# Side-chain chemistry at a minibinder interface with SoxY

The target site on sulfur oxidation protein SoxY from *Rubrivivax* mixes arginines with nonpolar side chains along an exposed strand edge. A binder must therefore reconcile backbone hydrogen bonding, positive charge and hydrophobic surface within a small area.

Target sequence: MKRRDFVLRGASLGGALALPAAAGAAPGAAPAGLLAPDPAGFRQAVENFVGGATVVEDGLLLEVPALGDNPAAVPVKVRVTRAITEQLYCEEIVVLADLNPAPLACRLRFTPATGTAEAAFRIRLSQSQTVHALARMSDGQVLAARQAVEVGSSGCGM

Starting minibinder, 66 residues: MDEEKIKKLFKDYEIEKYEDENYVYYSIKIPKGKLNIPEDIDPWYIEINHGVSEDMAEVKFRKLKQ

Backbone model:
């Protein structure tokens, strides 16, 4: 049984886009507005996640370095530190970057059988900003954490 | 995100790729016991859903089109 088939649905927009027969705009170039901060989108994402829930700035560990040397791959670790049971567990964690063009950077969904709600991953930050983590518990409470992150200029400065 | 890097990292799994006007998406289903997000992936968005089935998790990435 072959489990290695790789199926691509999209057209390739490789690095040779400067040579397409179509002059001018390269396909796949991001609109300027898409790269700009979206503070209304950040607020909406927070409101959609939180709704009318009680928010507590305790019970959620967010580990992000204060200085992200590589803004394309900033390490993030989140973990709910509350005890997890079948009756009280974490349903979802989101990580938001408040000045990214798309502020919602990560969604993690869990079941009661998952146990500990934790993950480690990397996110891209467009600039120095605050990284926010929100966790919704099964009783409706939202746990919050945030950390300011400074990023250097893109690419290798050293 | 480098598409060739994604193909290497997830070579043992089926990778679904699709796109909309602004983003390219990658979706991979991985057995929960083997779920490991490589540290050298740098996506604009990552989603991990443990609720897709009893034994599989779904990992999604997306990146801004260039």
């Amino acid at each position: 049984m072959k489990r290695r088939d790789f199926v691509l649905r999209g057209a390739s927009l490789g690095g040779a886009l400067a040579l397409p027969a179509a002059a001018g705009a390269a396909p796949g170039a991001a609109p300027a507005g898409l790269l700009a901060p979206d503070p209304a989108g950040f607020r909406q994402a927070v409101e959609n996640f939180v709704g009318g829930a009680t928010v507590v700035e305790d019970g959620l560990l967010l580990e992000v370095p204060a200085l992200g040397d590589n803004p394309a791959a900033v390490p993030v670790k989140v973990r709910v530190t509350r005890a997890i049971t079948e009756q009280l567990y974490c349903e979802e964690i989101v990580v938001l970057a408040d000045l990214n063009p798309a502020p919602l950077a990560c969604r993690l969904r869990f079941t009661p059988a998952t146990g500990t709600a934790e993950a480690a991953f990397r996110i891209r930050l467009s600039q120095s900003q605050t990284v926010h983590a929100l966790a919704r518990m099964s009783d409706g409470q939202v746990l919050a954490a945030r950390q300011a992150v400074e990023v250097g200029s893109s690419g290798c400065g050293m | 995100m480098d598409e060739e890097k994604i193909k290497k990292l997830f070579k043992d799994y089926e990778i679904e790729k699709y796109e909309d006007e602004n983003y390219v998406y990658y979706s991979i289903k991985i057995p929960k016991g083997k779920l490991n997000i490589p540290e050298d992936i740098d996506p604009w968005y990552i989603e991990i859903n443990h609720g897709v089935s009893e034994d599989m998790a779904e990992v999604k990435f997306r990146k801004l089109k260039q």

Every gain, loss or lack of change described here is a computed estimate rather than a measurement, as is every structure. Each trial mutates the parent sequence, meaning the best binder design so far, and is compared with it.

## The contact loop and the pairing strand

Trial 1 makes D42M, replacing a loop aspartate that touches target Ala72 and Ala73 and forms a salt bridge with target Arg124. The variant is predicted to bind better and becomes the parent sequence. In a shifted pose, Met42 touches target Ala72 and makes a backbone hydrogen bond to Arg124, while binder Glu39 loses its hydrogen bond to target Arg122. The salt bridge at position 42 appears dispensable.

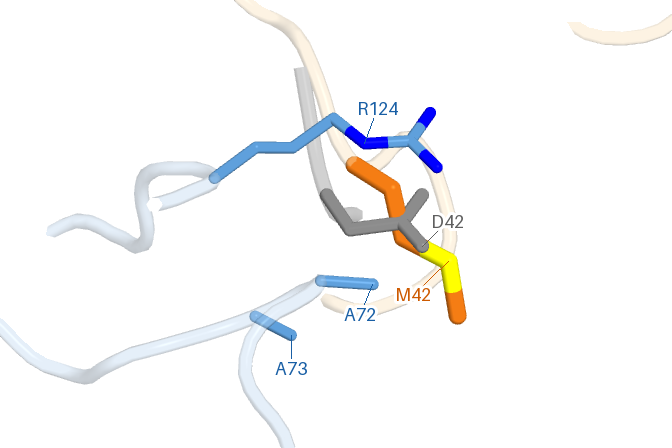
D42M beside target Ala72, Ala73 and Arg124, with the old side chain gray, the new one orange and target residues blue. In every panel, a dashed line is a polar contact in that particular model; the text follows the consensus of the predictions, so the two can differ.

Trial 2 introduces E47R in the binder's third strand, where Glu47 rests on target Arg107 and pairs with Arg109. The mutation is computed to be strongly unfavorable. No reliable pose emerges, plausibly because repulsion replaces the salt bridge.

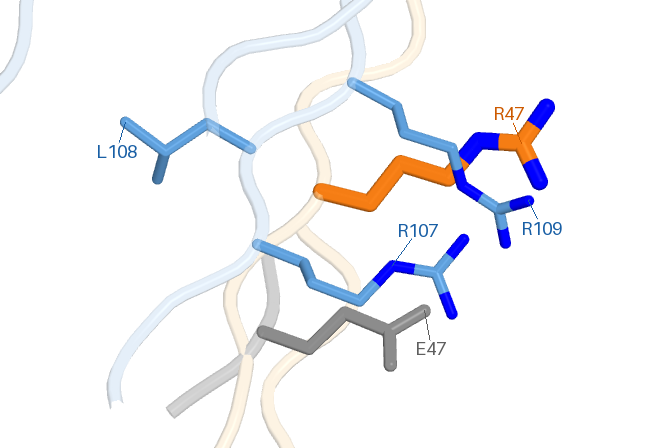
E47R overlaid on the parent pose, with target Arg107, Leu108 and Arg109.

Trial 3 combines E39R, E47Y and R62V. The two glutamates form salt bridges with target Arg122 and Arg109, respectively, and binder Arg62 grazes target Leu104. A much weaker binder is expected, with no well-defined placement. Removing two acids that face arginines is a likely cause.

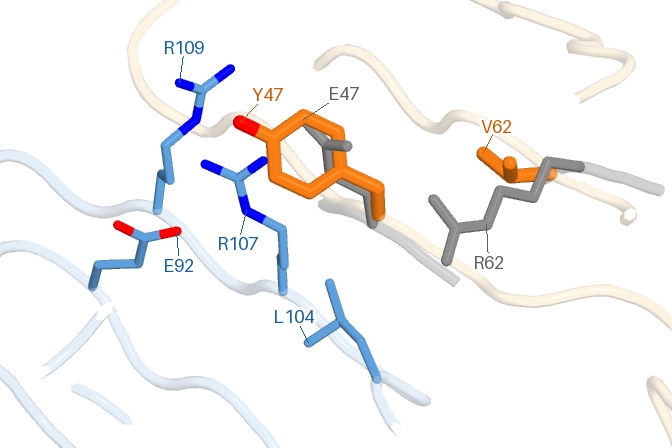
E47Y and R62V on the parent pose, near target Glu92, Leu104, Arg107 and Arg109.

In trial 4, W44I replaces a loop tryptophan that contacts target Leu35, Asn100, Pro101, Arg124 and Ser126. The variant is predicted to bind far worse and cannot be placed reliably. Isoleucine is probably too small to span the surface covered by the indole ring.

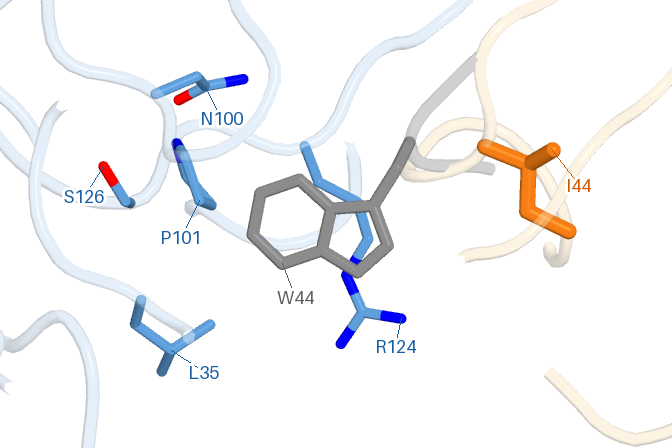
W44I on the parent pose, among target Leu35, Asn100, Pro101, Arg124 and Ser126.

Trial 5 makes Y23E, E47L and I48L. Binder Tyr23 brushes target Ala102, Glu47 pairs with target Arg109, and Ile48 lies against target Leu108 while hydrogen bonding to the backbone of target Arg107 and Arg109. The set is predicted to be severely damaging, leaving the pose uncertain. The lost charge or altered branching could be responsible, but neither is isolated.

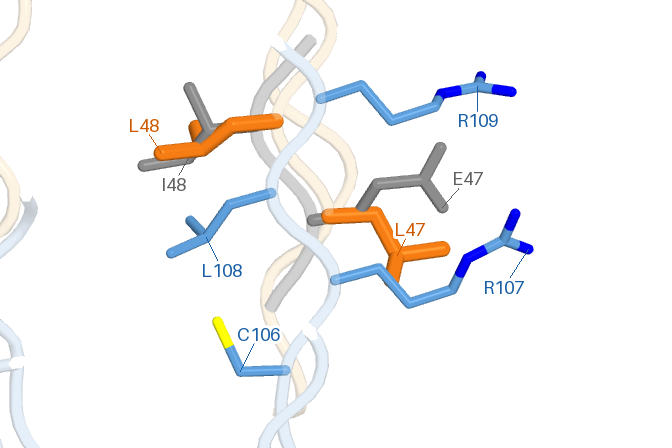
I48L and E47L on the parent pose, along target Cys106, Arg107, Leu108 and Arg109.

Trial 6 brings together P43I, W44A and H50P. Alongside the broad contacts of binder Trp44, Pro43 shares a backbone hydrogen bond with target Arg124, and His50 shares one with target Arg109 while touching target Phe110. Binding is predicted to be far worse, without a settled pose. Alanine removes the indole and proline lacks an amide hydrogen, so both packing and backbone pairing may suffer.

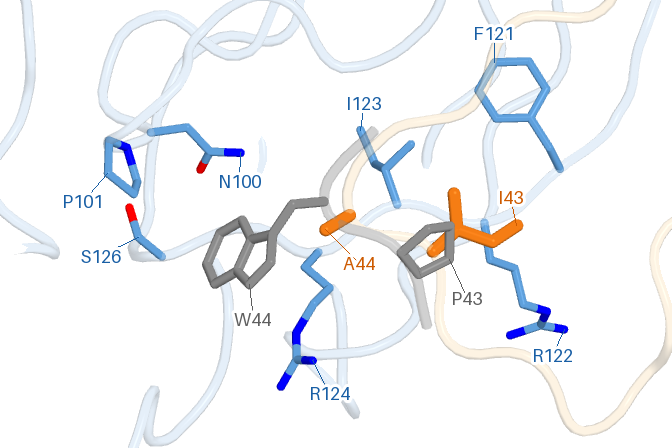
W44A and P43I on the parent pose, with target Asn100, Pro101, Phe121 to Arg124, and Ser126.

Trial 7 applies I48Q alone to the strand residue facing target Leu108. The change is computed to be highly unfavorable and yields no dependable pose. Glutamine can make the same backbone bonds, which suggests that the nonpolar, β-branched side chain itself matters.

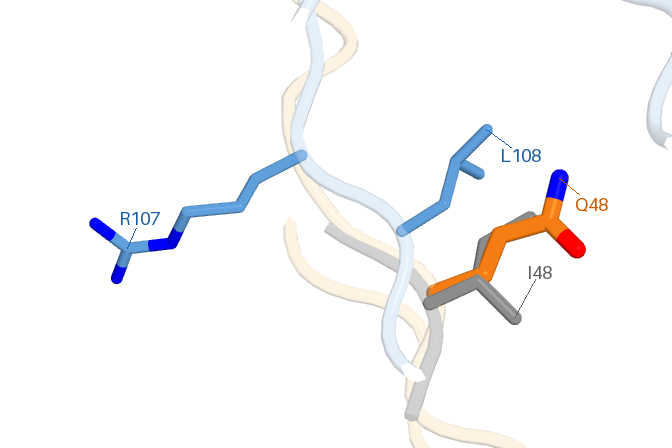
I48Q beside target Arg107 and Leu108.

Trial 8 comprises E39F, W44A and I48Y, at positions contacting target Arg122, the patch around Pro101, and Leu108, respectively. The variant is expected to be a far weaker binder, and its placement is unresolved. Aromatic rings added elsewhere apparently do not compensate for the lost side chains.

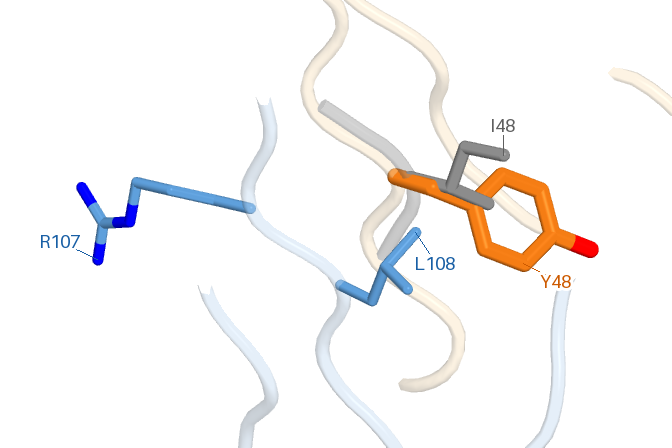
I48Y on the parent pose, next to target Arg107 and Leu108.

## The binder's C-terminus

Trial 9 makes Q66Y at the terminal glutamine, which only skims target Leu34. This variant is predicted to bind much worse. Tyr66 makes marginal contact with target Ala30, Pro31 and Leu34, which does not explain so large an effect.

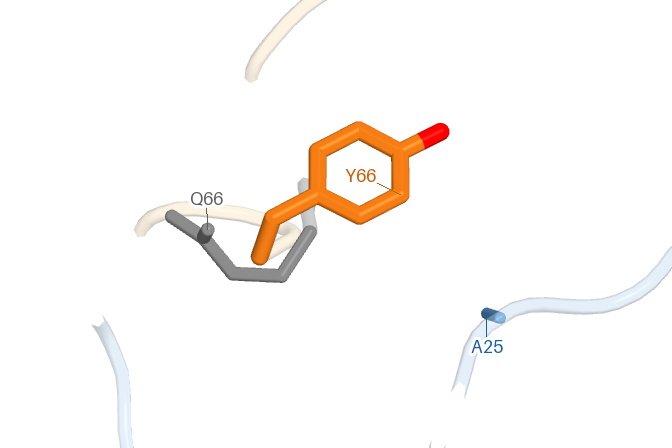
Q66Y near target Ala25, with the parent binder overlaid on the new pose.

## Backbone contacts along the strand and loop

Trial 10 combines I6L, M42D and I48P. Binder Ile6, in the helix, has no persistent target contact, Met42 touches target Ala72, and Ile48 pairs with the target strand. The combination is predicted to be very damaging, with no reliable pose. Proline probably interrupts strand pairing, and restoring Asp42 may add to the cost.

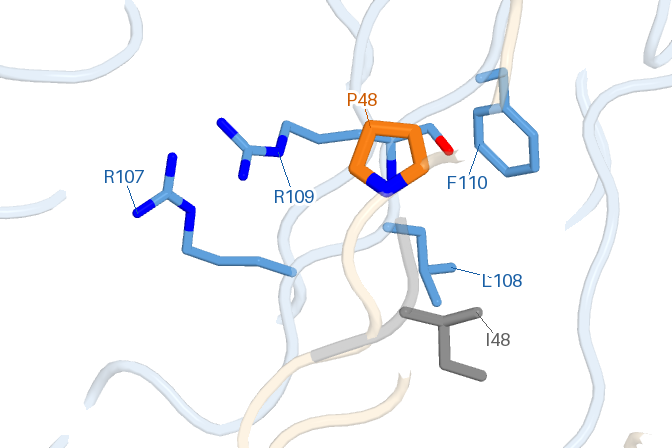
I48P on the parent pose, opposite target Arg107, Leu108, Arg109 and Phe110.

In trial 11, P43R replaces the proline whose backbone bonds to target Arg124. A much weaker binder is expected, and no clear pose forms. Losing proline's rigidity may loosen the loop, while the new charge sits near target arginines.

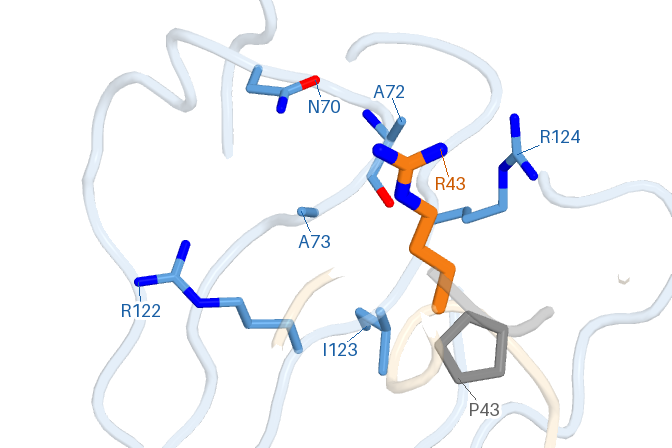
P43R on the parent pose, with target Asn70, Ala72, Ala73 and Arg122 to Arg124.

Trial 12 places P43W at the same backbone contact with target Arg124. It is computed to be strongly unfavorable, again with an uncertain pose. Because tryptophan is neutral, lost loop geometry or excess bulk explains the two proline substitutions better than charge alone.

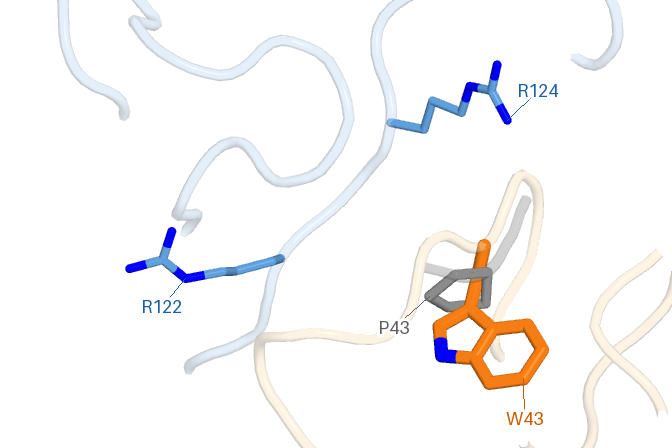
P43W beside target Arg122 and Arg124.

## Side chains at both ends of the pairing strand

Trial 13 introduces E39V, N49D and H50D. Binder Glu39 pairs with target Arg122, Asn49 rests on target Arg109, and His50 contacts target Arg109 and Phe110. The variant is predicted to bind far worse. The pose shifts, Val39 meets target Ala73, and Asp49 stays on target Arg109. Asp50 keeps only its backbone bond, so lost packing there and the missing Glu39 salt bridge may both contribute.

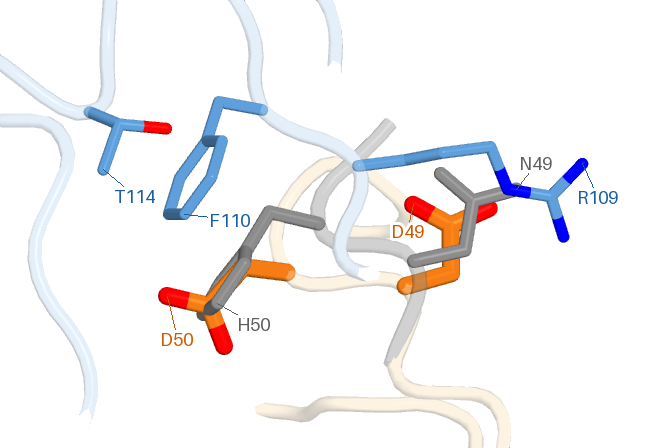
H50D and N49D near target Arg109, Phe110 and Thr114.

Trial 14 introduces I46F, N49D and H50F. Binder Ile46 touches target Cys106 and bonds to the backbone of target Ala105 and Arg107, while Asn49 and His50 lie against target Arg109, with His50 also reaching target Phe110. The set is predicted to be highly advantageous and becomes the parent sequence.

The strand's backbone bonds persist. Phe46 additionally reaches target Phe121 and Ile123, Phe50 covers target Leu108, Phe110 and Ala119, and Asp49 still touches target Arg109. Binder Tyr45 gains contact with target Cys106, while Met42 loses its hydrogen bond to target Arg124. Broader nonpolar burial is the likely benefit, although no single mutation can be credited.

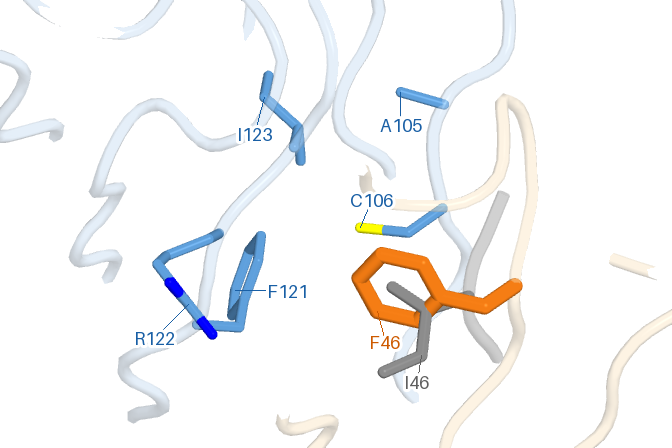
I46F among target Ala105, Cys106, Phe121, Arg122 and Ile123.

Trial 15 makes M42D, F50Y and S53G. Binder Met42 now lies on target Arg122 and Ile123, Phe50 covers the patch around target Phe110, and Ser53 has no lasting contact. The variant is predicted to bind worse. Asp42 regains target Ala72 and the Arg124 salt bridge, Tyr50 loses target Leu108 and Ala119, and Gly53 remains unengaged. The added hydroxyl may suit this nonpolar patch poorly, though losing methionine could also matter.

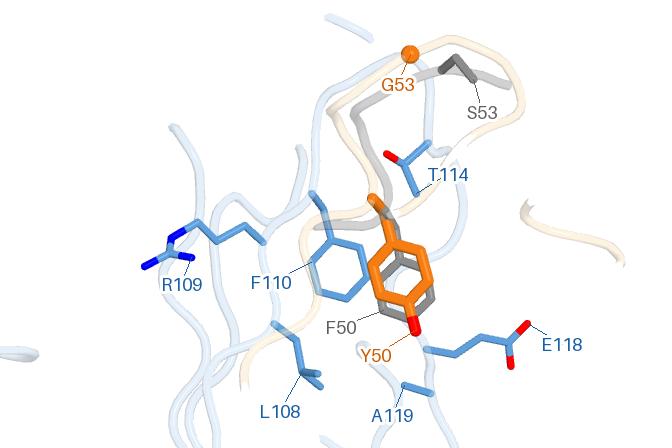
F50Y and S53G with target Leu108, Arg109, Phe110, Thr114, Glu118 and Ala119.

Trial 16 combines P38W, E39Q and F46I. Binder Pro38 and Glu39 only graze target Arg122 in this parent sequence, whereas Phe46 contacts target Cys106, Phe121 and Ile123. The result is computed to be very unfavorable. In a shifted pose, Trp38 finds no stable partner, Gln39 touches target Arg122, and Ile46 packs only against target Cys106. Binder Met42 and Tyr45 lose target Arg122 and Cys106, respectively. This fits a role for the Phe46 ring without isolating it.

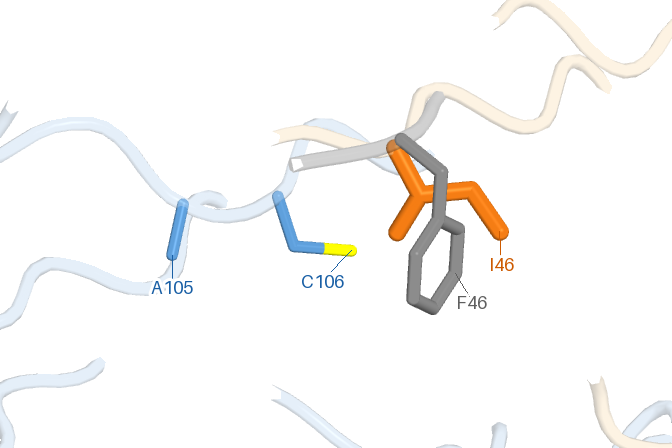
F46I beside target Ala105 and Cys106, with the parent binder overlaid on the new pose.

Trial 17 applies M42D, W44I and F50P to side chains covering the target around Ile123, Pro101 and Phe110, respectively. The variant is expected to be a far weaker binder and has no dependable pose. Removing three large nonpolar groups probably strips away too much packing, and W44I alone is predicted to be severely damaging in trial 4.

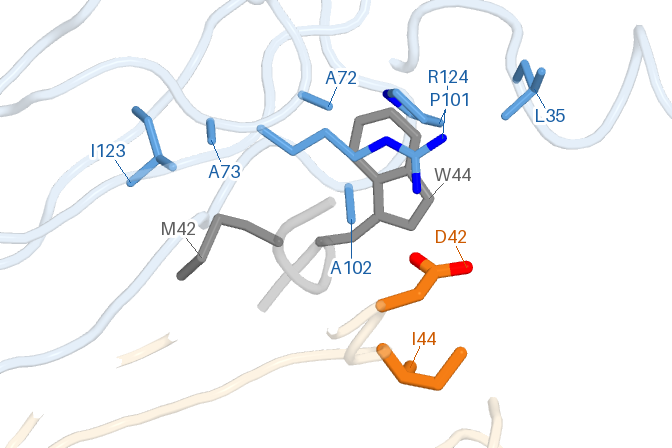
W44I and M42D on the parent pose, with target Leu35, Ala72, Ala73, Pro101, Ala102, Ile123 and Arg124.

## The interface as a whole

The best design comes from trial 14 and carries D42M, I46F, N49D and H50F. It is predicted to bind far better than the starting design, with a confidently modelled interface.

Final sequence: MDEEKIKKLFKDYEIEKYEDENYVYYSIKIPKGKLNIPEDIMPWYFEIDFGVSEDMAEVKFRKLKQ

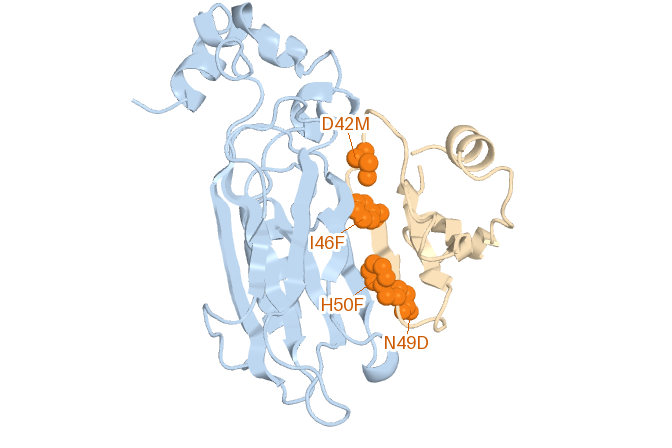
The final complex, with the target pale blue, the binder pale orange and side chains that differ from the start as orange spheres.

The predictions favor a binder whose backbone at positions 46, 48 and 50 pairs with target Ala105, Arg107 and Arg109. Along this segment they favor phenylalanines at 46 and 50, nonpolar Ile48 against target Leu108, and acidic Glu47 facing target Arg109. In the preceding loop they favor methionine over aspartate at 42, proline at 43 and the broad ring of Trp44. Binder Tyr45 and Asp49 also make contact, but their individual contributions are untested.

The changes to avoid, by these predictions, are a positive charge at 47, a polar residue at 48, a smaller side chain at 44 and a bulky one at 43. Proline at 48 or 50, and aspartate or tyrosine at 50, also appear unfavorable, although that evidence comes only from combined mutations.